Interviewer: The target is a DUF3263 domain-containing protein from Micrococcales, and the binder is a small designed protein.
Target sequence: MALSDRDRSILDFEARWGAHSGAKEEAVRAELSMSPARYYQLLGRIIDSADAVSHDPMLVHRLRRMRAAAERSRAERAAM
Starting design: GLKLLEKVIDELEKKYPSKKTRSFLSLISGAFQEAIKNNPEYAKKSEEAEKKMVDDLKNDPGVIKDFEEANK

This is the structural model for those sequences.
Amino acid sequence: MALSDRDRSILDFEARWGAHSGAKEEAVRAELSMSPARYYQLLGRIIDSADAVSHDPMLVHRLRRMRAAAERSRAERAAM
Amino acid sequence: GLKLLEKVIDELEKKYPSKKTRSFLSLISGAFQEAIKNNPEYAKKSEEAEKKMVDDLKNDPGVIKDFEEANK
Repeated sequence: MALSDRDRSILDFEARWGAHSGAKEEAVRAELSMSPARYYQLLGRIIDSADAVSHDPMLVHRLRRMRAAAERSRAERAAM
Repeated sequence: GLKLLEKVIDELEKKYPSKKTRSFLSLISGAFQEAIKNNPEYAKKSEEAEKKMVDDLKNDPGVIKDFEEANK
């Protein structure tokens, strides 16, 4: 399925802003009218879709790698 | 660092033990870790950002509904 207008806006916003920052947090609230928590929740679902890969494969791959690395780090900490 | 946020993330994973929840929370954790690593200005103020994120994770209705649905 094609990305919704909201999902495309979120993915394009991520492409423009890149790495998390205080400025990005403020922009999410001001431009997208949502909390940064909700933003990342939606972004996480978006990047698991085939339509997101088709739209911006390099961004999606980078975000998936970041998430996987964090998941491994957290799993290692919990196993100690 | 991220002591407050990681503590809350651990609590949420226990309360909502699904792969989707873990995946979402790992994205947040990764984003904050990269910001702190790469941005000294952010790292100095990261505790306030952590508090805001924790508040949203506990109180944003859309976030909570999504957690509940992922664990049914």
Nothing here has been measured: the structures, and every effect on binding, are a model's predictions. The first mutation is E34L, in helix 2 of the binder. It replaces an acid with a greasy side chain. What happens?

Designer: It comes out level with the working design in the prediction, so Glu34 stays. In the model, Glu34 lies against the target's Met66, and Leu34 does the same. The binder's Leu27 also picks up contact with that methionine. Leucine suits a nonpolar neighbor, but it gives up a charge, and those effects may roughly cancel.

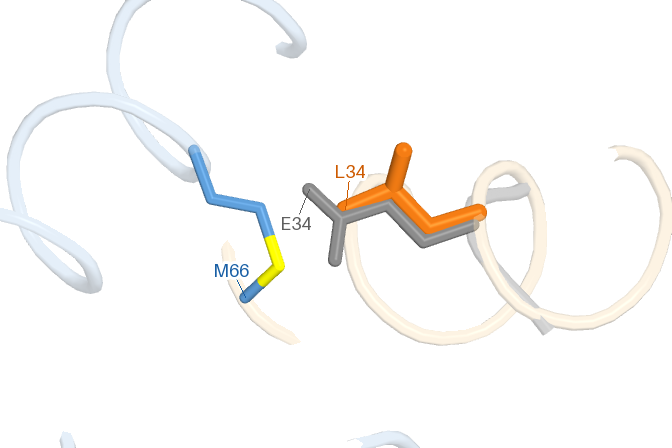
E34L beside the target's Met66, with the old side chain in gray, the new one in orange and the target in blue. These views use one predicted model apiece and draw its polar contacts as dashes; the text goes by what most predictions agree on, which may be fewer bonds.

Interviewer: Next is Y42F, in helix 3. It removes only the hydroxyl group from an aromatic ring. Does that matter?

Designer: It does: the Phe42 variant is a better predicted binder, and it becomes the working design. Tyr42 hydrogen-bonds to the target's His20 and Glu25, and its ring rests against His20, Ser21 and Gly22. Phe42 loses the hydrogen bonds and the contact with Gly22, yet it keeps its place against His20 and Ser21. A likely reading is that the ring does the useful work here, and that the hydroxyl's hydrogen bonds don't repay the cost of burying a polar group.

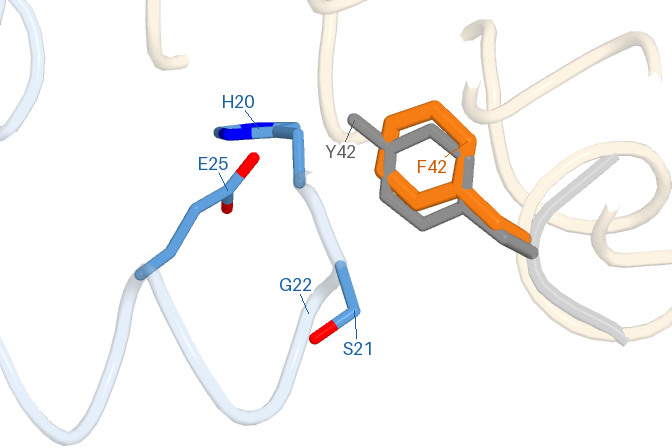
Y42F, with the target's His20, Ser21, Gly22 and Glu25.

Interviewer: R22K in helix 2 swaps one positive side chain for another. How does the working design respond?

Designer: It is predicted to bind more tightly with lysine, so Lys22 is carried forward. The contacts say little about why. Arginine only grazes the target's Glu71 in this comparison, and lysine does the same. Both can complement an acid, so the charge match is preserved, but that explains why the change is tolerated rather than why it helps. The source of the gain remains open.

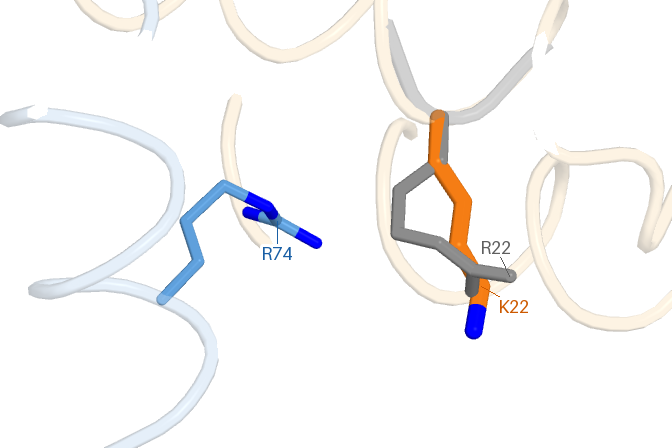
R22K on helix 2, with the target's Arg74.

Interviewer: K3E is near the start of helix 1 and reverses a charge. What does the prediction say?

Designer: No real difference, so Lys3 is kept. Neither lysine nor glutamate has a steady contact with the target at this position. A charge reversal can matter at a distance, but here the residue is probably too far from the target for its side chain to count for much.

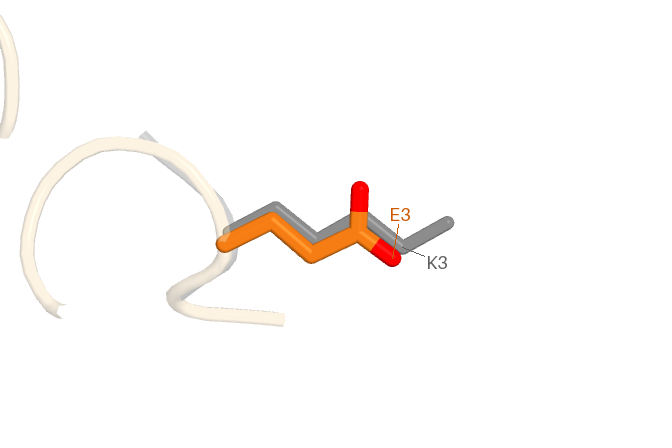
K3E in helix 1, where no target residue is close enough to be drawn.

Interviewer: Back to position 42, which now holds phenylalanine. F42L keeps the side chain nonpolar but takes away the ring. Is that enough?

Designer: No, it is expected to be a weaker binder, and Phe42 remains. Phenylalanine rests against the target's His20 and Ser21, while leucine holds no steady contact with the target at all. The binder's Ala31 moves into contact with His20, but that doesn't make up the difference. Taken with Y42F, this suggests that the site wants a broad aromatic ring, and that being greasy is not sufficient.

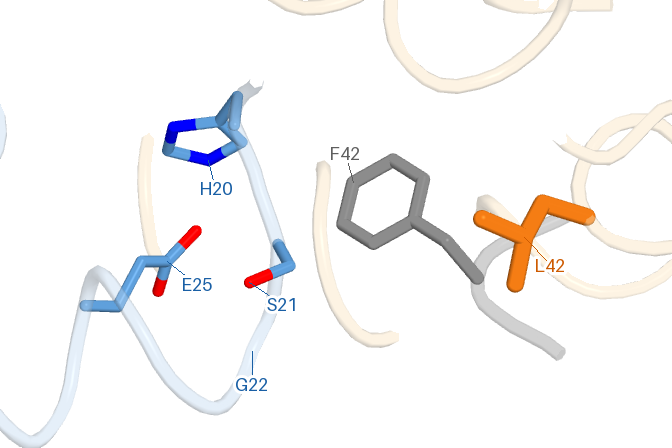
F42L, with the target's His20, Ser21, Gly22 and Glu25.

Interviewer: N39V is in the loop between helices 2 and 3. A polar side chain gives way to a nonpolar one. What follows?

Designer: The variant ties with the working design in the prediction, and Asn39 stays in place. Asparagine lightly touches the target's Ser21. Valine touches both Ser21 and His20, but just as lightly. With such loose contact on either side of the change, the identity of the side chain probably has little leverage.

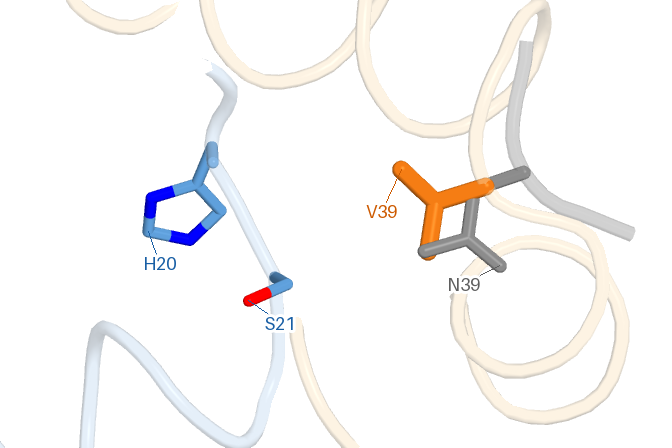
N39V in the loop, with the target's His20 and Ser21.

Interviewer: Q33F, in helix 2, puts in a large aromatic side chain. Does it find something to hold?

Designer: Apparently not. It is predicted to bind about as well as the working design, which keeps Gln33. The glutamine makes only slight contact with the target's Ala70 and Ser73, and the phenylalanine makes no steady contact. Size and aromaticity can help only where there is a surface to meet them, and the model shows none being used here.

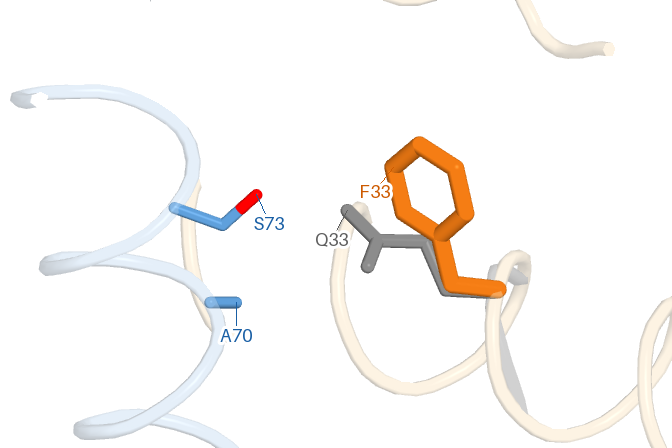
Q33F, with the target's Ala70 and Ser73.

Interviewer: L57W in helix 3 also adds a large aromatic ring, this time in place of leucine. How does it fare?

Designer: It falls far behind in the prediction, and Leu57 is retained. The listed contacts don't reveal the problem, because leucine and tryptophan both lie against the target's Ala37. Tryptophan is much bulkier, though, so the likeliest explanation is that this spot lacks the room for it. Touching the same target residue doesn't mean fitting equally well.

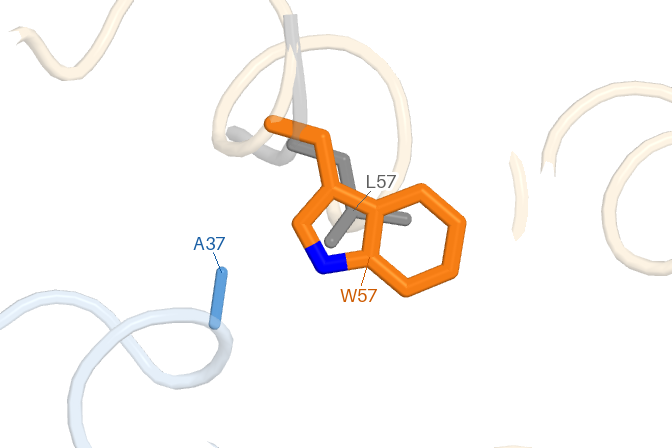
L57W against the target's Ala37.

Interviewer: Position 34 again, with E34R. This time the acid becomes a base. Does the sign of the charge matter?

Designer: Not noticeably: the variant is on a par with the working design in the prediction, and Glu34 is kept. Arginine rests against the target's Met66, just as glutamate does. Methionine is uncharged, so it gives neither sign an obvious advantage. That fits the earlier E34L result, where removing the charge altogether also changed little.

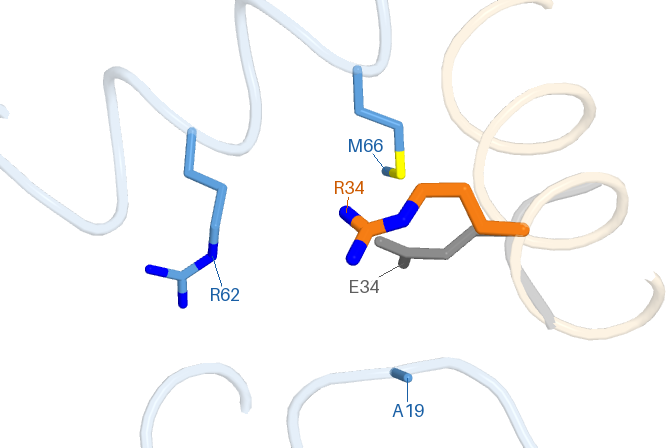
E34R, with the target's Ala19, Arg62 and Met66.

Interviewer: Now a double variant, A35G/K52R. One mutation trims a small side chain in helix 2, and the other exchanges lysine for arginine in helix 3. What is the combined effect?

Designer: Together they make a better predicted binder, and both are carried forward. Ala35 rests against the target's His20, a contact that Gly35 mostly gives up. Lys52 just reaches the target's Glu25, whereas Arg52 forms a salt bridge with it. Elsewhere, the binder's Glu34 gains contact with the target's Ala19, and the side chain of Asn39 gains a hydrogen bond to the backbone of His20. The new salt bridge is an appealing explanation, since it pairs opposite charges, but the mutations arrive together and neither can be given the credit.

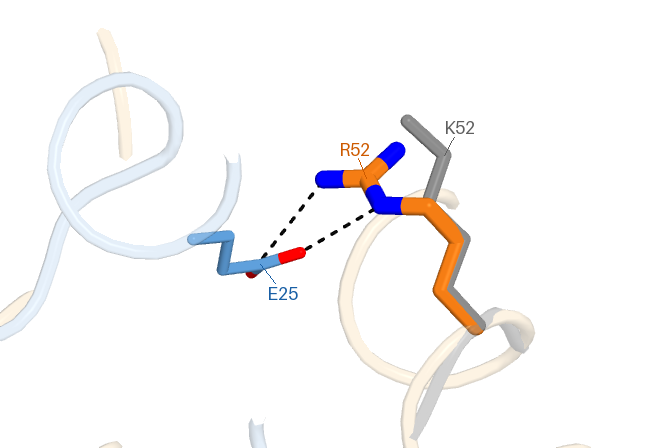
K52R from the A35G/K52R variant, with the target's Glu25.

Interviewer: A49H, in helix 3, replaces a small side chain with one that can form hydrogen bonds. Does the working design benefit?

Designer: It shows no clear benefit in the prediction, so Ala49 stays. Alanine scarcely meets the target's Glu25, while histidine lies against it and hydrogen-bonds to it. That comes at a price. The binder's Arg52 loses its salt bridge with Glu25, pairs with the target's Glu26 instead and ends up close to the target's Arg29, which carries the same charge. The binder's Asp56 also loses its contact with Ala37. The new contacts probably just offset the ones they displace.

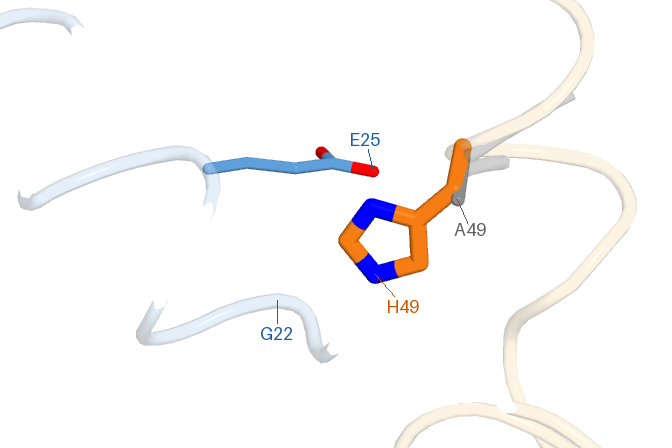
A49H, with the target's Gly22 and Glu25.

Interviewer: What if that same mutation is paired with the charge reversal in helix 1, as K3E/A49H?

Designer: The pair is expected to bind about as strongly as the working design, and neither mutation is adopted. Position 3 again has no steady contact with the target, whether it holds lysine or glutamate. His49 again gains contact and a hydrogen bond with the target's Glu25, while Arg52 loses its salt bridge there and Asp56 loses contact with Ala37. The same trade at Glu25 is the simplest reading.

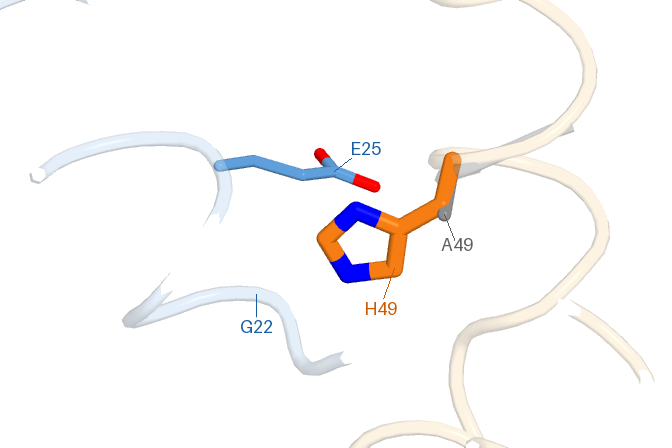
A49H from the K3E/A49H variant, with the target's Gly22 and Glu25.

Interviewer: S26N is in helix 2. It swaps one polar side chain for a longer one. Does the extra reach pay?

Designer: Not in the prediction, where it draws level with the working design, and Ser26 remains. Both side chains rest against the target's Glu71. Asparagine adds a hydrogen bond to the target's Arg74, but the binder's Ile9 loses its own contact with that arginine. One interaction seems to be bought with another.

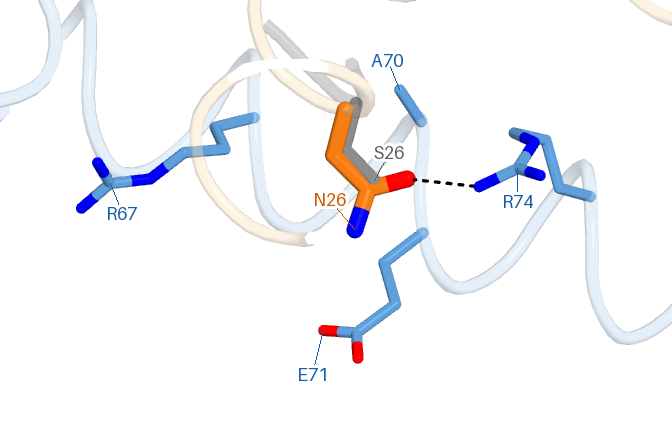
S26N, with the target's Arg67, Ala70, Glu71 and Arg74.

Interviewer: K3E comes up once more, now joined by G62E at helix 4. Glycine has no side chain, so glutamate brings both bulk and charge. What does K3E/G62E do?

Designer: It is neither stronger nor weaker to any clear degree in the prediction, and the working design is unchanged. Position 3 stays out of contact. At position 62, glycine only skims the target's Arg38 and Gln41, while glutamate lies along Arg38 and forms a salt bridge with it. The charges are well matched, yet no gain appears. A surface salt bridge often returns little, because both partners must give up water to form it.

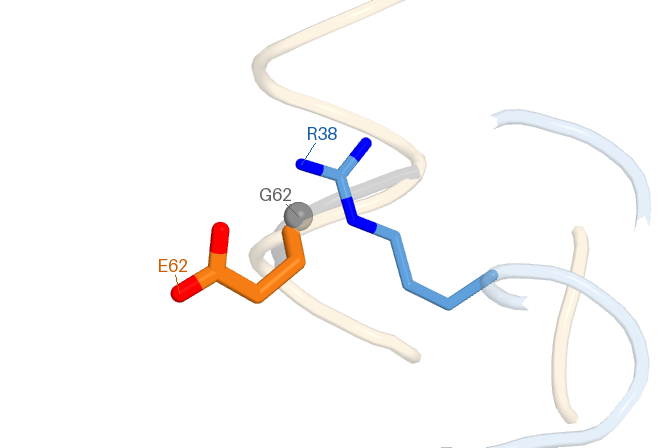
G62E from the K3E/G62E variant, with the target's Arg38.

Interviewer: S26N returns with a partner, E34D, which shortens the acid at position 34. How does S26N/E34D compare?

Designer: The prediction separates it little from the working design, so Ser26 and Glu34 both stay. Asn26 again hydrogen-bonds to the target's Arg74 while Ile9 loses contact there. At position 34, glutamate touches the target's Ala19 and Met66 and forms a salt bridge with Arg62. The shorter aspartate keeps only the contact with Met66. The binder's Glu6 gains contact with the target's Arg77. Losing the salt bridge to Arg62 carries no visible penalty here, though with two mutations present one could be masking the other.

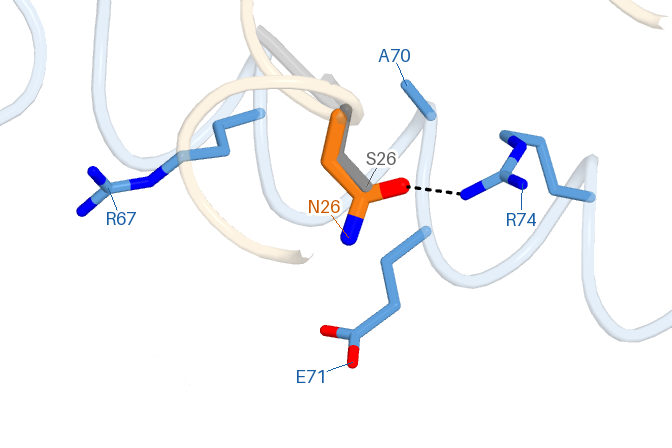
S26N from the S26N/E34D variant, with the target's Arg67, Ala70, Glu71 and Arg74.

Interviewer: And K3E by itself, now that the working design has Gly35 and Arg52?

Designer: It is again a near match for the working design in the prediction, and Lys3 stays. There is still no steady contact with the target before or after the change. The newer background doesn't bring this position into play, which supports the idea that it lies outside the interface.

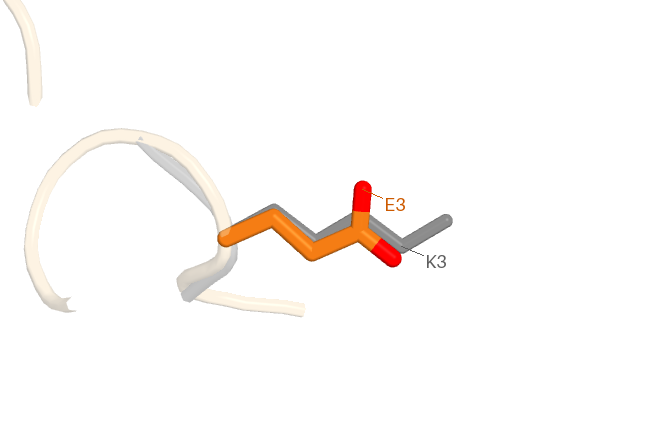
K3E in the updated working design, where no target residue is close enough to be drawn.

Interviewer: N39D/G62E introduces two acids, one in the loop and one in helix 4. What is the verdict?

Designer: About even with the working design in the prediction, so Asn39 and Gly62 are kept. The side chain of Asn39 hydrogen-bonds to the backbone of the target's His20. Asp39 loses that bond and only brushes Ser21. Glu62 rests against the target's Arg38, this time without a salt bridge. The loss in the loop and the added contact in helix 4 may balance, but this variant can't separate them.

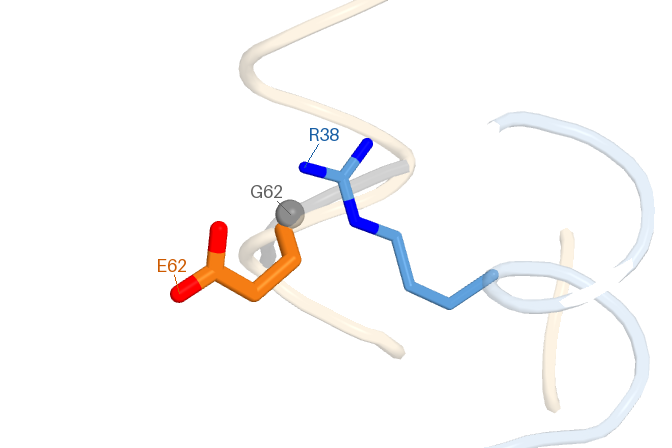
G62E from the N39D/G62E variant, with the target's Arg38.

Interviewer: S23A/A49H removes a hydroxyl group from helix 2 and brings histidine back in helix 3. Does the combination change anything?

Designer: Nothing clear in the prediction, and the working design carries on with Ser23 and Ala49. Ser23 hydrogen-bonds to the target's Arg67, while Ala23 hardly reaches it. His49 makes its familiar contact and hydrogen bond with Glu25, and once more the salt bridge from Arg52 and the contact between Asp56 and Ala37 disappear. Losing the serine's hydrogen bond might be cheap, but the second mutation prevents a firm conclusion.

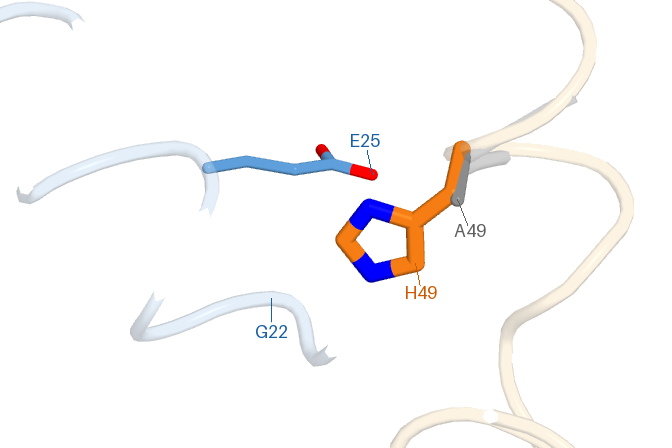
A49H from the S23A/A49H variant, with the target's Gly22 and Glu25.

Interviewer: K58L, in helix 3, turns a charged side chain into a greasy one. What is its effect?

Designer: It lands alongside the working design in the prediction, so Lys58 is retained. Neither side chain has a steady contact with the target. The position probably faces away from the interface, where a nonpolar side chain has nothing on the target to pair with.

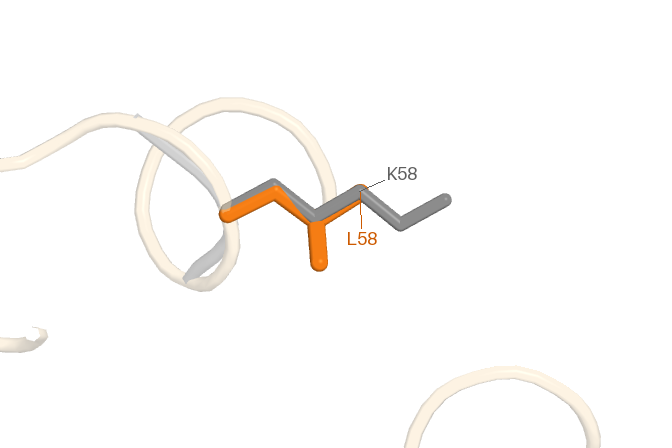
K58L in helix 3, where no target residue is close enough to be drawn.

Interviewer: So where does the working design end up?

Designer: It is the best of the set, and it carries Y42F, R22K, A35G and K52R. It is predicted to be a far stronger binder than the starting design.
Final design: GLKLLEKVIDELEKKYPSKKTKSFLSLISGAFQEGIKNNPEFAKKSEEAEKRMVDDLKNDPGVIKDFEEANK

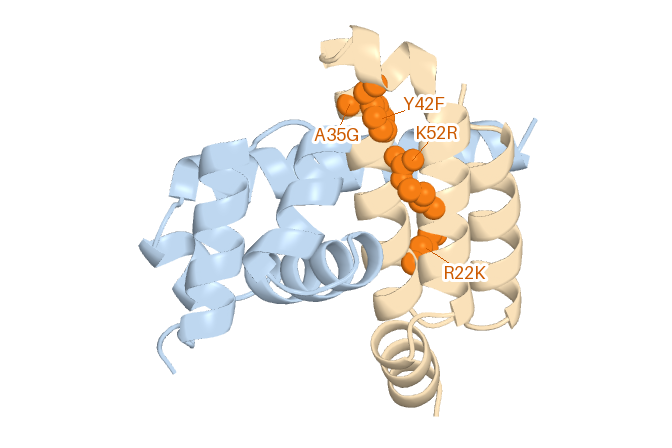
The whole final complex, with the target in pale blue, the binder in pale orange and the side chains that differ from the start as orange spheres.

Interviewer: What does this target want from a binder?

Designer: The predictions favor matching its chemistry region by region. The target's Arg74 and Arg77 call for acids, which Glu6, Asp10 and Glu13 supply from helix 1. Asp56 plays that role for Arg29, and Asp66 does so for Arg38 and Arg45. Around the target's Tyr40, the binder offers a nonpolar face made of Phe24, Leu27, Ile28 and Ala31. Met53, Leu57 and Val63 do similar work around Ala37. Apart from Leu57, none of these positions is varied, so their importance is inferred from the modelled contacts.

The tested positions give firmer guidance. Position 42 favors an aromatic ring without a hydroxyl: phenylalanine is predicted to beat both tyrosine and leucine. Position 22 favors lysine over arginine, for reasons the contacts don't show. Position 57 should keep its leucine, since tryptophan is the most damaging change seen. Gly35 and Arg52 are favored as a pair, with their separate contributions unknown.

Interviewer: And what should a designer avoid?

Designer: Avoid assuming that an extra contact means tighter binding. His49 gains a hydrogen bond to Glu25 in every variant that carries it, yet it disturbs Arg52 and never comes out ahead. Glu62 contacts Arg38 without a predicted gain, though it is only tried alongside other mutations. Position 34 accepts leucine or arginine with little change, so it offers little leverage. Positions 3 and 58 have no steady contact with the target, and mutations there are predicted to do little. The better investment is a well-fitted side chain where the two surfaces already meet.